The starting design was a 71-residue minibinder whose three helices lay against a largely helical surface of the target, a class II cytochrome c from Gammaproteobacteria. All structures and binding effects described here were computed, and none was measured.

Target sequence: MRRTTLALASLALCINLAQAHEEDEGDFEQAIEYRTGVMNVMLWNLKHMGAVIKGKAKYDRAGFTRQARDLNATAHLDILAGFPEDSDEGEDTDAKGEIWLDWDNFTAKLDSLRKETGALANTAAGGDFAAIKTQFGKVGKACKSCHKAFRE

Starting binder sequence: DDDDDDGDDEMMSALVSLAAAMMPSEKAKMFLDVIDKLPDDADFVTYLDIMSLFFGGNYDEDGIESVINDN

Modelled complex:
């Protein structure tokens, strides 16, 4: 009679372990929506901050600093969770490492973004607008580097 | 790696890299081709607007030309 209590406890433990097993193919769709949403939030903040830097919108230190902090927080999300093995639908895992995407280069770019957005948030909090503009940098030069990084 | 010699290049480079990595490979190739053909004096707002077109806008020829003409 007392042995039945042990069996129930063992089944409950096994059920908990099985529940830790991830869901089915719905996770790929949700991962794609996740990474797309991450990029949209980054663009939302960057475009507003960019308009301020270009003089198309008024500089408000508190508002700008909030957007810089939101951008940095977004960069620190678990972005790699949005890239499961078959992230463009069964797949181009070779996009990670061989033809399209160098995974080591991609993760290095993500680390750079986290560092740069963190530095931008700190500079924005200080209210030095000239320093903020310097951290946004020279776009034309940056884009030449971007093209070289993606050539297979 | 957060130094000024990398800071300017690294933020936009990282943004373009992330954007392309977040697209299907065929769409990403079109995106990078558009980036490559931007005028030498294109500003960062132009780059952000192109990214926005490819993430939820109309990335056809009319949409791309509209972004370039606005900047």
């Amino acid at each position: 009679m007392r042995r039945t209590t042990l069996a129930l406890a063992s089944l409950a433990l096994c059920i908990n372990l099985a529940q830790a097993h991830e869901e089915d193919e719905g996770d790929f769709e949700q991962a794609i929506e996740y990474r797309t949403g991450v990029m949209n939030v980054m663009l939302w903040n960057l475009k507003h901050m960019g308009a301020v830097i270009k003089g198309k919108a008024k500089y408000d230190r508190a508002g700008f600093t909030r957007q810089a902090r939101d951008l940095n927080a977004t960069a620190h999300l678990d972005i790699l969770a949005g890239f499961p093995e078959d992230s463009d639908e069964g797949e181009d895992t070779d996009a990670k490492g061989e033809i399209w995407l160098d995974w080591d280069n991609f993760t290095a770019k993500l680390d750079s973004l986290r560092k740069e957005t963190g530095a931008l948030a700190n500079t924005a909090a200080g209210g030095d607008f000239a320093a903020i503009k310097t951290q946004f940098g020279k776009v034309g030069k940056a884009c030449k580097s971007c093209h070289k990084a993606f050539r297979e | 790696d957060d130094d000024d010699d990398d800071g300017d290049d690294e933020m936009m480079s990282a943004l373009v890299s992330l954007a392309a990595a977040m697209m299907p490979s065929e769409k990403a190739k079109m995106f990078l081709d558009v980036i490559d053909k931007l005028p030498d004096d294109a500003d960062f707002v132009t780059y952000l607007d192109i990214m926005s077109l490819f993430f939820g806008g109309n990335y056809d020829e009319d949409g791309i030309e509209s972004v370039i003409n606005d900047n």

The binder's first helix set Met11, Leu15, Leu18, Ala21 and Met22 along a hydrophobic stretch that included target Leu120, Leu113, Phe106 and Phe83. Its second helix covered target Trp100, His147 and Phe150, and its third met target Leu43, Leu46, Lys47 and Phe136. Each trial altered the best binder so far, called the template, and was compared with it.

Trial 1 put glutamate in place of both Asp2 and Pro24, loop residues with no lasting target contact. Predicted binding was essentially unchanged, and the template was kept. Glu2 stayed free and Glu24 only grazed target Ile32, so although the binder shifted, neither appeared to add a useful interaction.

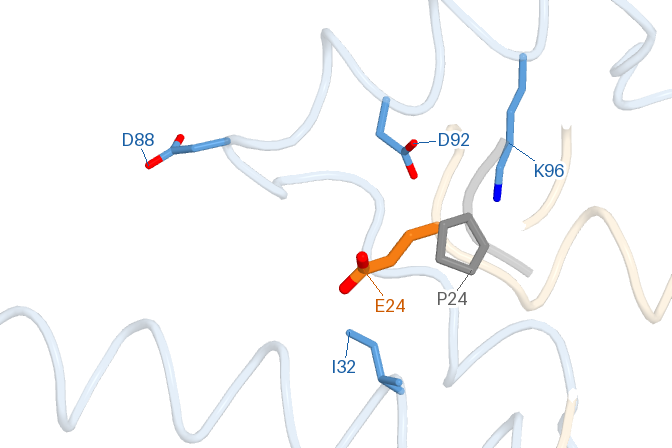
Glutamate in place of Pro24 near target Ile32, Asp88, Asp92 and Lys96, with the old side chain gray, the new one orange and target residues blue. These views use one predicted model apiece and draw its polar contacts as dashes; the text counts only contacts that most of the models share.

Trial 2 tested valine in place of Leu48, which rested on target Leu46 and Lys47 from the third helix. The variant was predicted to bind better and became the template. Valine touched the same residues, so the contacts did not explain the gain; its shorter, branched side chain may have fitted the space more comfortably.

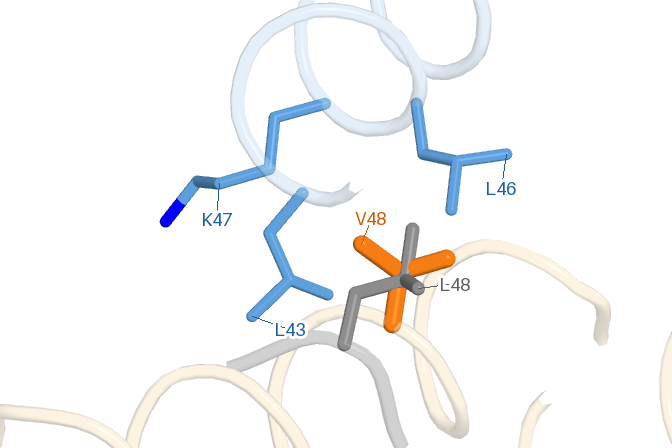
Valine in place of Leu48, with target Leu43, Leu46 and Lys47.

Trial 3 introduced leucine in place of Asp8, a loop residue without a steady partner. The substitution was predicted to leave binding about the same and was not adopted. Leu8 reached target Leu120, Gln135, Phe136 and Val139, a mostly nonpolar patch suited to leucine, but the binder also moved, possibly offsetting any benefit.

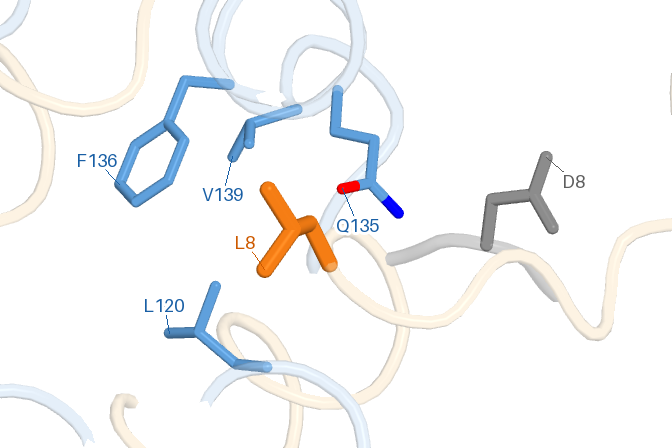
Leucine in place of Asp8 near target Leu120, Gln135, Phe136 and Val139, with the old binder overlaid on the new pose.

Trial 4 combined aspartate in place of Ala14, which touched target Leu113, with leucine in place of Phe55, which covered target Thr36, Met39 and Leu43. The pair was predicted to weaken binding and was dropped. In a shifted pose, Asp14 hydrogen-bonded to target Ser112 and the Leu113 backbone, while Leu55 retained only Met39. Burying a charge, losing aromatic coverage or both could have been responsible.

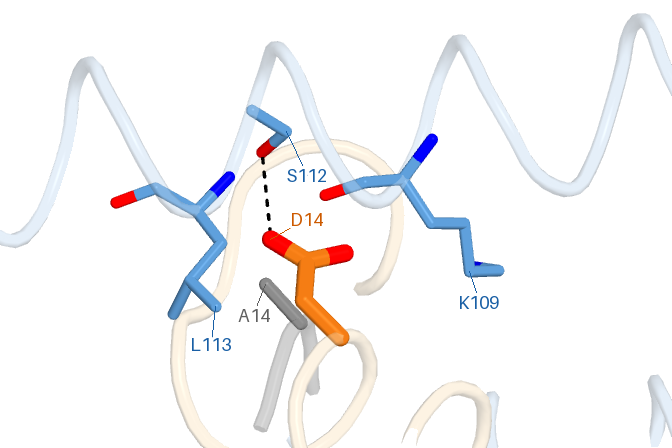
Aspartate in place of Ala14, with target Lys109, Ser112 and Leu113.

Trial 5 put asparagine in place of Asp40, which formed a salt bridge with target Lys141, and alanine in place of Val48, which lay against target Leu46 and Lys47. This design was predicted to bind worse, so the template stood. Neutral Asn40 gave up the bridge and Ala48 no longer reached Leu46, and either loss might have accounted for the decline.

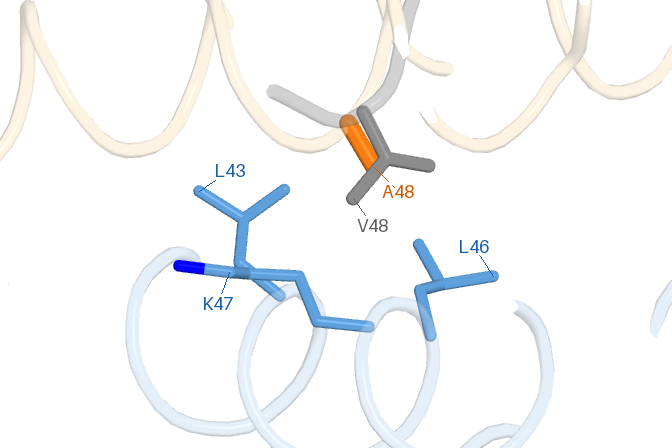
Alanine in place of Val48, with target Leu43, Leu46 and Lys47.

Trial 6 tested methionine in place of Gly7, a loop residue that did not consistently touch the target. No appreciable change in binding was predicted, and glycine stayed. Met7 lay against target Glu116, a charged residue that probably offered little hydrophobic burial.

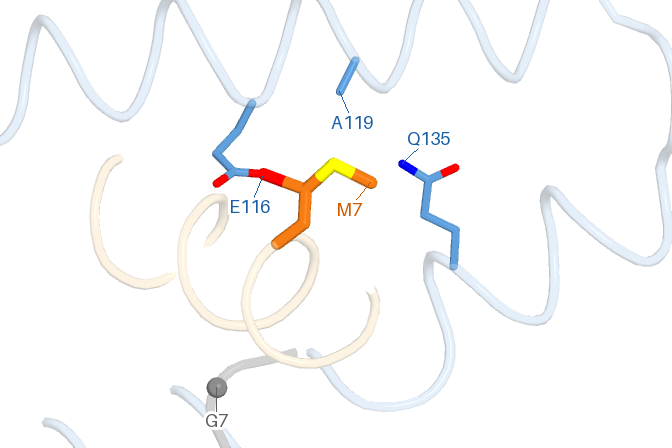
Methionine in place of Gly7 near target Glu116, Ala119 and Gln135, with the old binder overlaid on the new pose.

Trial 7 introduced tyrosine in place of Ser17, which touched target Lys109 from the first helix. Predicted binding held level, leaving the template unchanged. The ring kept that contact and spread over target Asn105, Phe106, Cys146 and Phe150, while binder Ser13 lost its hydrogen bond to Lys109. The site evidently had room for a large residue, but filling it may only have traded interactions.

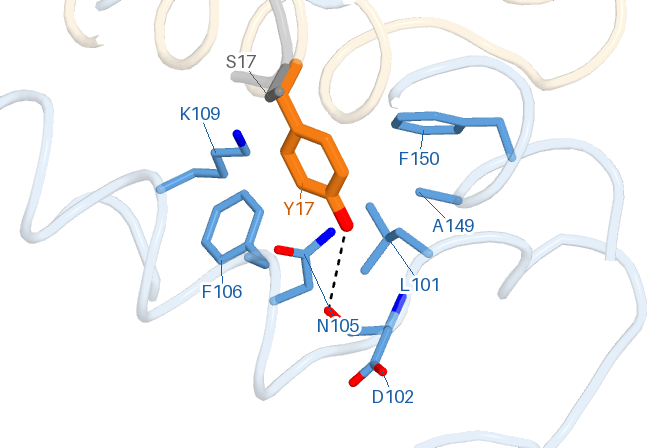
Tyrosine in place of Ser17, with target residues including Asn105, Phe106, Lys109 and Phe150.

Trial 8 put asparagine in place of Ser25, a second-helix residue resting on target Trp100. The variant was predicted to bind about as well and was not retained. Asn25 added a hydrogen bond to Trp100 and a contact with target Gly97, but such a bond may gain little over those made with water.

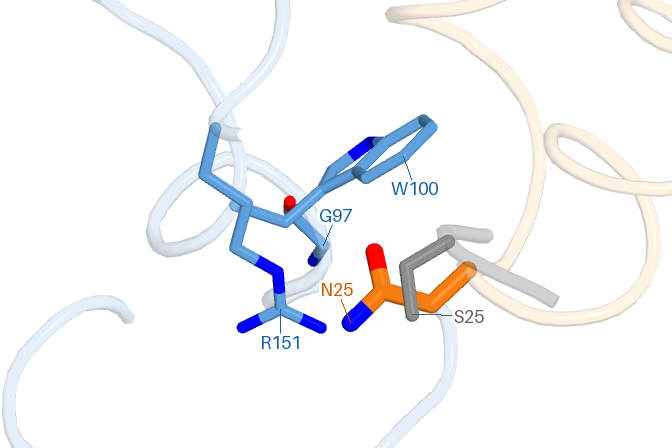
Asparagine in place of Ser25, with target Gly97, Trp100 and Arg151.

Trial 9 paired lysine in place of Met11, which sat against target Glu116, Thr117 and Leu120, with glutamine in place of Ser52, which skimmed target Leu43 and Lys47. Together they were predicted to diminish binding sharply and were discarded. The binder moved, and Lys11 left the methionine's site, merely brushing target Lys144. Gln52 hydrogen-bonded to Lys47, but this apparently could not make up for the lost nonpolar packing.

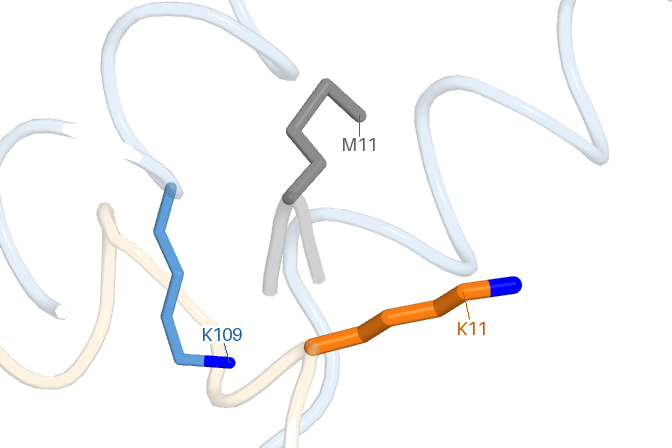
Lysine in place of Met11, shown with target Lys109 and the old binder overlaid on the new pose.

Trial 10 combined asparagine in place of Met11, the neighbor of target Glu116, Thr117 and Leu120, with glutamine in place of Ala42, which grazed target Val139 and Gly140. The design was predicted to bind far worse and was set aside. The pose changed, Asn11 touched only target Ser112, and Gln42 found no steady partner. A short polar residue was probably a poor replacement for methionine, although its effect was not isolated.

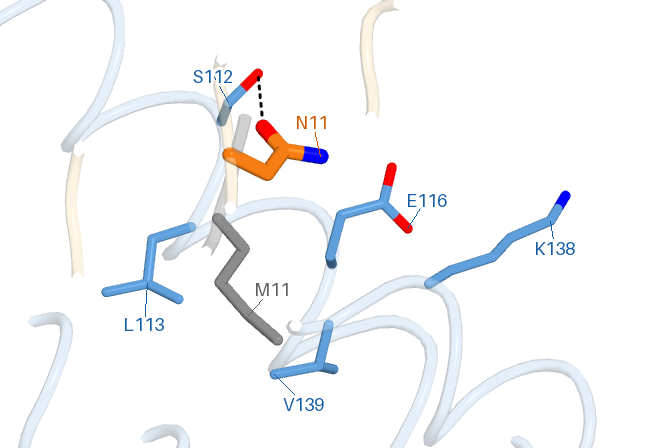
Asparagine in place of Met11, shown with target Ser112, Leu113, Glu116, Lys138 and Val139 and the old binder overlaid on the new pose.

Trial 11 put serine in place of Asp1 and leucine in place of Asp8; neither aspartate had a lasting target contact. The pair was predicted to boost binding, and both entered the template. Leu8 settled against target Gln135 and Phe136 and made a backbone hydrogen bond with target Lys138, while binder Glu10 gained a salt bridge to target Lys109. Ser1 remained free, so its contacts did not explain why the pair outperformed Leu8 alone. Trimming the tail's negative charge may have changed how the loop settled.

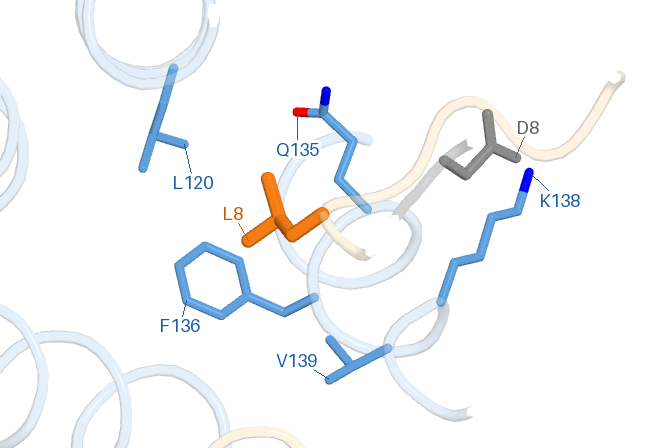
Leucine in place of Asp8 near target Gln135, Phe136 and Lys138, with the old binder overlaid on the new pose.

Trial 12 tested tyrosine in place of Glu10 and tryptophan in place of Ser52. Glu10 paired with target Lys109, hydrogen-bonded to Ser112 and touched Glu116, whereas Ser52 only skimmed target Leu43 and Lys47. The substitutions were predicted to weaken binding, and neither was kept. Trp52 reached target Leu43 and Trp44, but Tyr10 merely brushed Glu116, and binder Met11 lost target Leu120. These losses plausibly outweighed the added aromatic contact.

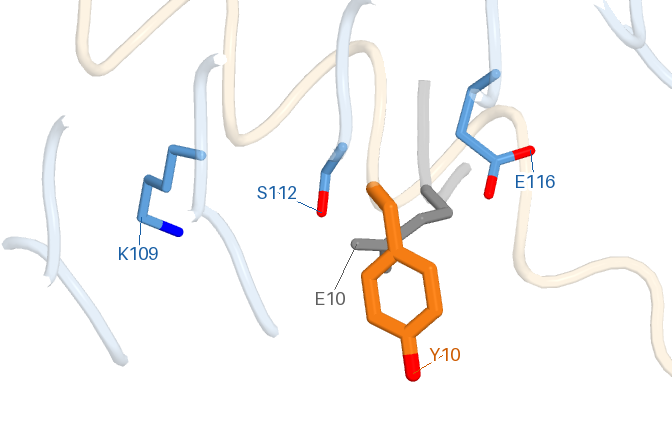
Tyrosine in place of Glu10, with target Lys109, Ser112 and Glu116.

Trial 13 introduced serine in place of Ala19, which lay on target Met39, and asparagine in place of Asp43, which formed a salt bridge with target Lys54. The variant was predicted to bind worse and went no further. Ser19 scarcely reached Met39, and Asn43 lost the bridge. Both a hydroxyl beside a nonpolar residue and the missing charge could have contributed.

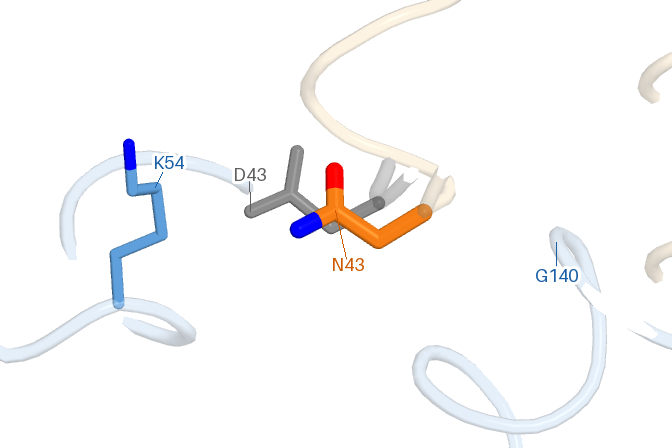
Asparagine in place of Asp43, with target Lys54 and Gly140.

Trial 14 put methionine in place of Leu8, which touched target Gln135 and Phe136 and bonded to the Lys138 backbone. Binding was predicted to stay much the same, so leucine remained. Met8 covered target Gln135, Phe136 and Val139, suggesting that either hydrophobic residue suited the patch. The bridge from binder Glu10 to target Lys109 disappeared without evident cost.

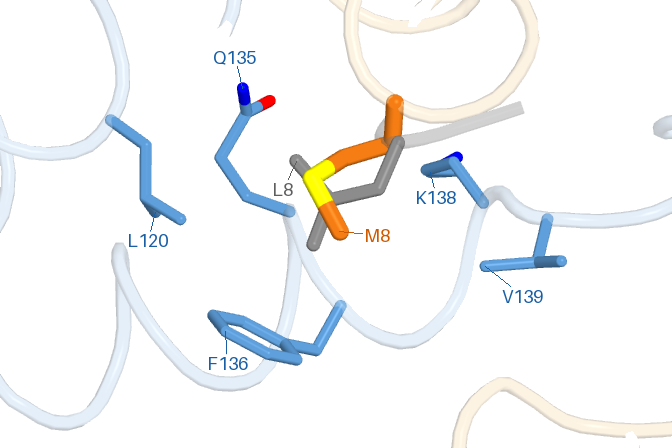
Methionine in place of Leu8, with target Leu120, Gln135, Phe136, Lys138 and Val139.

Trial 15 paired tyrosine in place of Glu10, the partner of target Lys109, Ser112 and Glu116, with glycine in place of Ser52, which lightly touched target Leu43 and Lys47. This combination was predicted to diminish binding and was dropped. Tyr10 rested on Glu116 without the glutamate's polar bonds, and Gly52 hardly met Leu43. Tyrosine was again a possible cause, though glycine may also have destabilized the third helix.

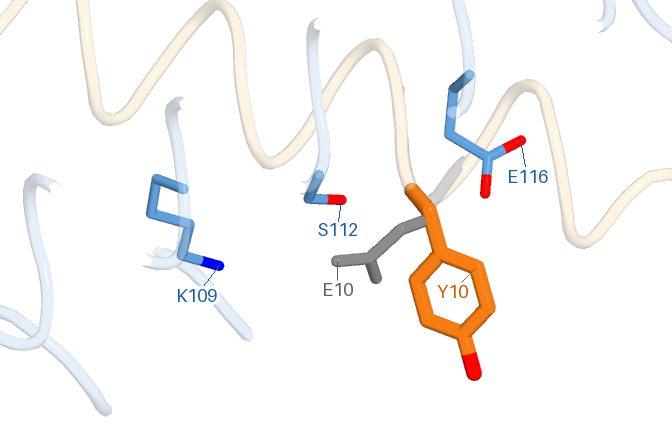
Tyrosine in place of Glu10, beside target Lys109, Ser112 and Glu116.

Trial 16 tested glutamate in place of Asp5, which had no steady partner, and glutamine in place of Leu15, which touched target Leu46 and Leu113. The predicted effect on binding was negligible, and the template was retained. Glu5 stayed free, while Gln15 kept both contacts, perhaps because its methylene groups stood in for leucine.

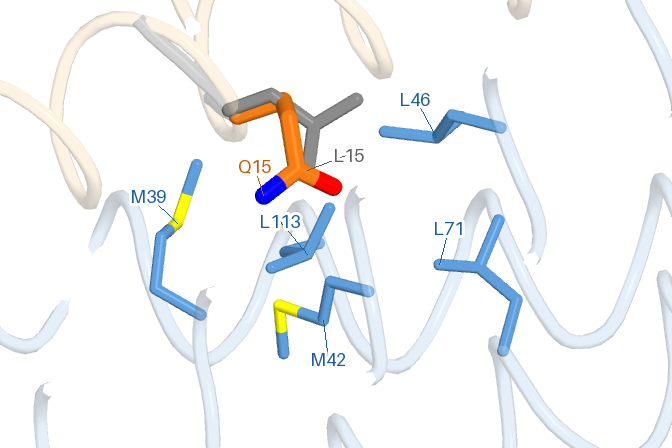
Glutamine in place of Leu15, with target Met39, Met42, Leu46, Leu71 and Leu113.

Trial 17 introduced glutamate in place of Ala20, a first-helix residue lying against target Phe150. This single substitution was predicted to weaken binding and was rejected. Glu20 made no lasting contact, probably because a long, charged side chain could not replace a methyl group against the aromatic ring.

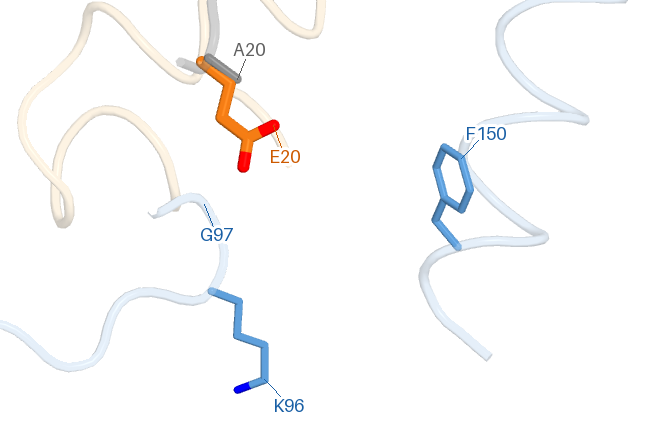
Glutamate in place of Ala20, with target Lys96, Gly97 and Phe150.

Trial 18 put leucine in place of Phe44, which reached from the third helix to target Leu46, Gly50, Phe136 and Val139. The design was predicted to bind worse, so phenylalanine stayed. Leu44 kept the other contacts but lost Gly50, suggesting that the broad ring filled this site more completely.

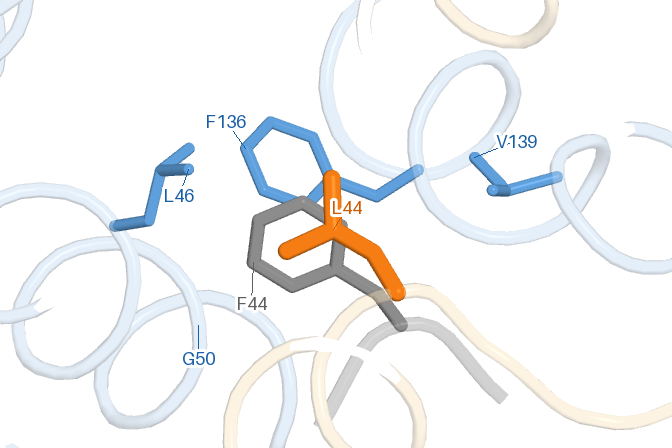
Leucine in place of Phe44, with target Leu46, Gly50, Phe136 and Val139.

Trial 19 combined valine in place of Glu10, which engaged target Lys109, Ser112 and Glu116, with tyrosine in place of Met11, which met target Glu116, Thr117 and Leu120. They were predicted to weaken binding greatly and were not adopted. Val10 touched only Ser112, and Tyr11 lay against target Leu46, Leu113 and Thr117. Binder Val16, Ala19 and Ala20 also lost contacts, so the bulky ring may have dislodged the helix, although valine could have shared the blame.

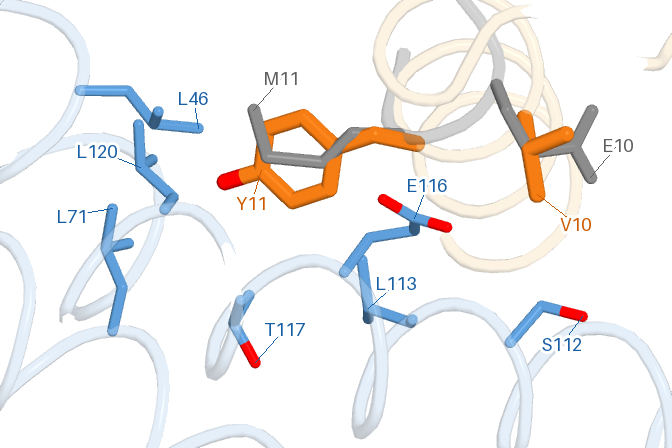
Tyrosine in place of Met11 and valine in place of Glu10, with target residues including Leu46, Ser112, Leu113, Thr117 and Leu120.

The best design overall came from trial 11 and carried serine in place of Asp1, leucine in place of Asp8 and valine in place of Leu48. It was predicted to bind far better than the starting design, and its interface was modelled with confidence.

Final binder sequence: SDDDDDGLDEMMSALVSLAAAMMPSEKAKMFLDVIDKLPDDADFVTYVDIMSLFFGGNYDEDGIESVINDN

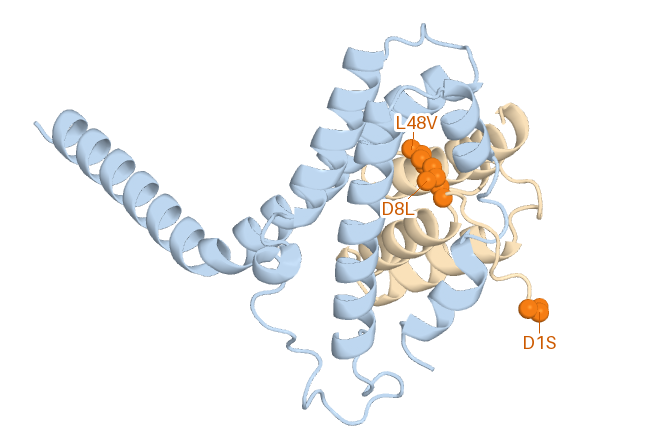
The final complex, with the target pale blue, the binder pale orange and the side chains that differ from the start as orange spheres.

For this target, the predictions favored a hydrophobic face with closely matched side-chain sizes. Single substitutions supported valine over leucine at binder position 48, against target Leu46 and Lys47; phenylalanine over leucine at 44, between target Gly50 and Phe136; and alanine over glutamate at 20, against target Phe150. Flexible, nonpolar Met11 near target Leu120 appeared especially important, since all the largest predicted losses involved replacing it, though always alongside another substitution. Leucine or methionine suited binder position 8, beside target Phe136, but a gain appeared only with Ser1 present. Binder Leu18, Ala21 and Met22 supplied further hydrophobic contact and were never varied.

Around this face, the favored designs kept acidic binder residues at 10, 40 and 43, each seen paired with a target lysine, together with Ala14, Ala19 and Phe55, although that evidence came from paired substitutions. The predictions argued against putting charges at the nonpolar positions 11, 14 and 20, adding aromatic bulk at 10 or 11, and shrinking the phenylalanines of the third helix. Binder position 15 tolerated glutamine, and additional contacts from positions 7, 17 and 25 brought no predicted gain.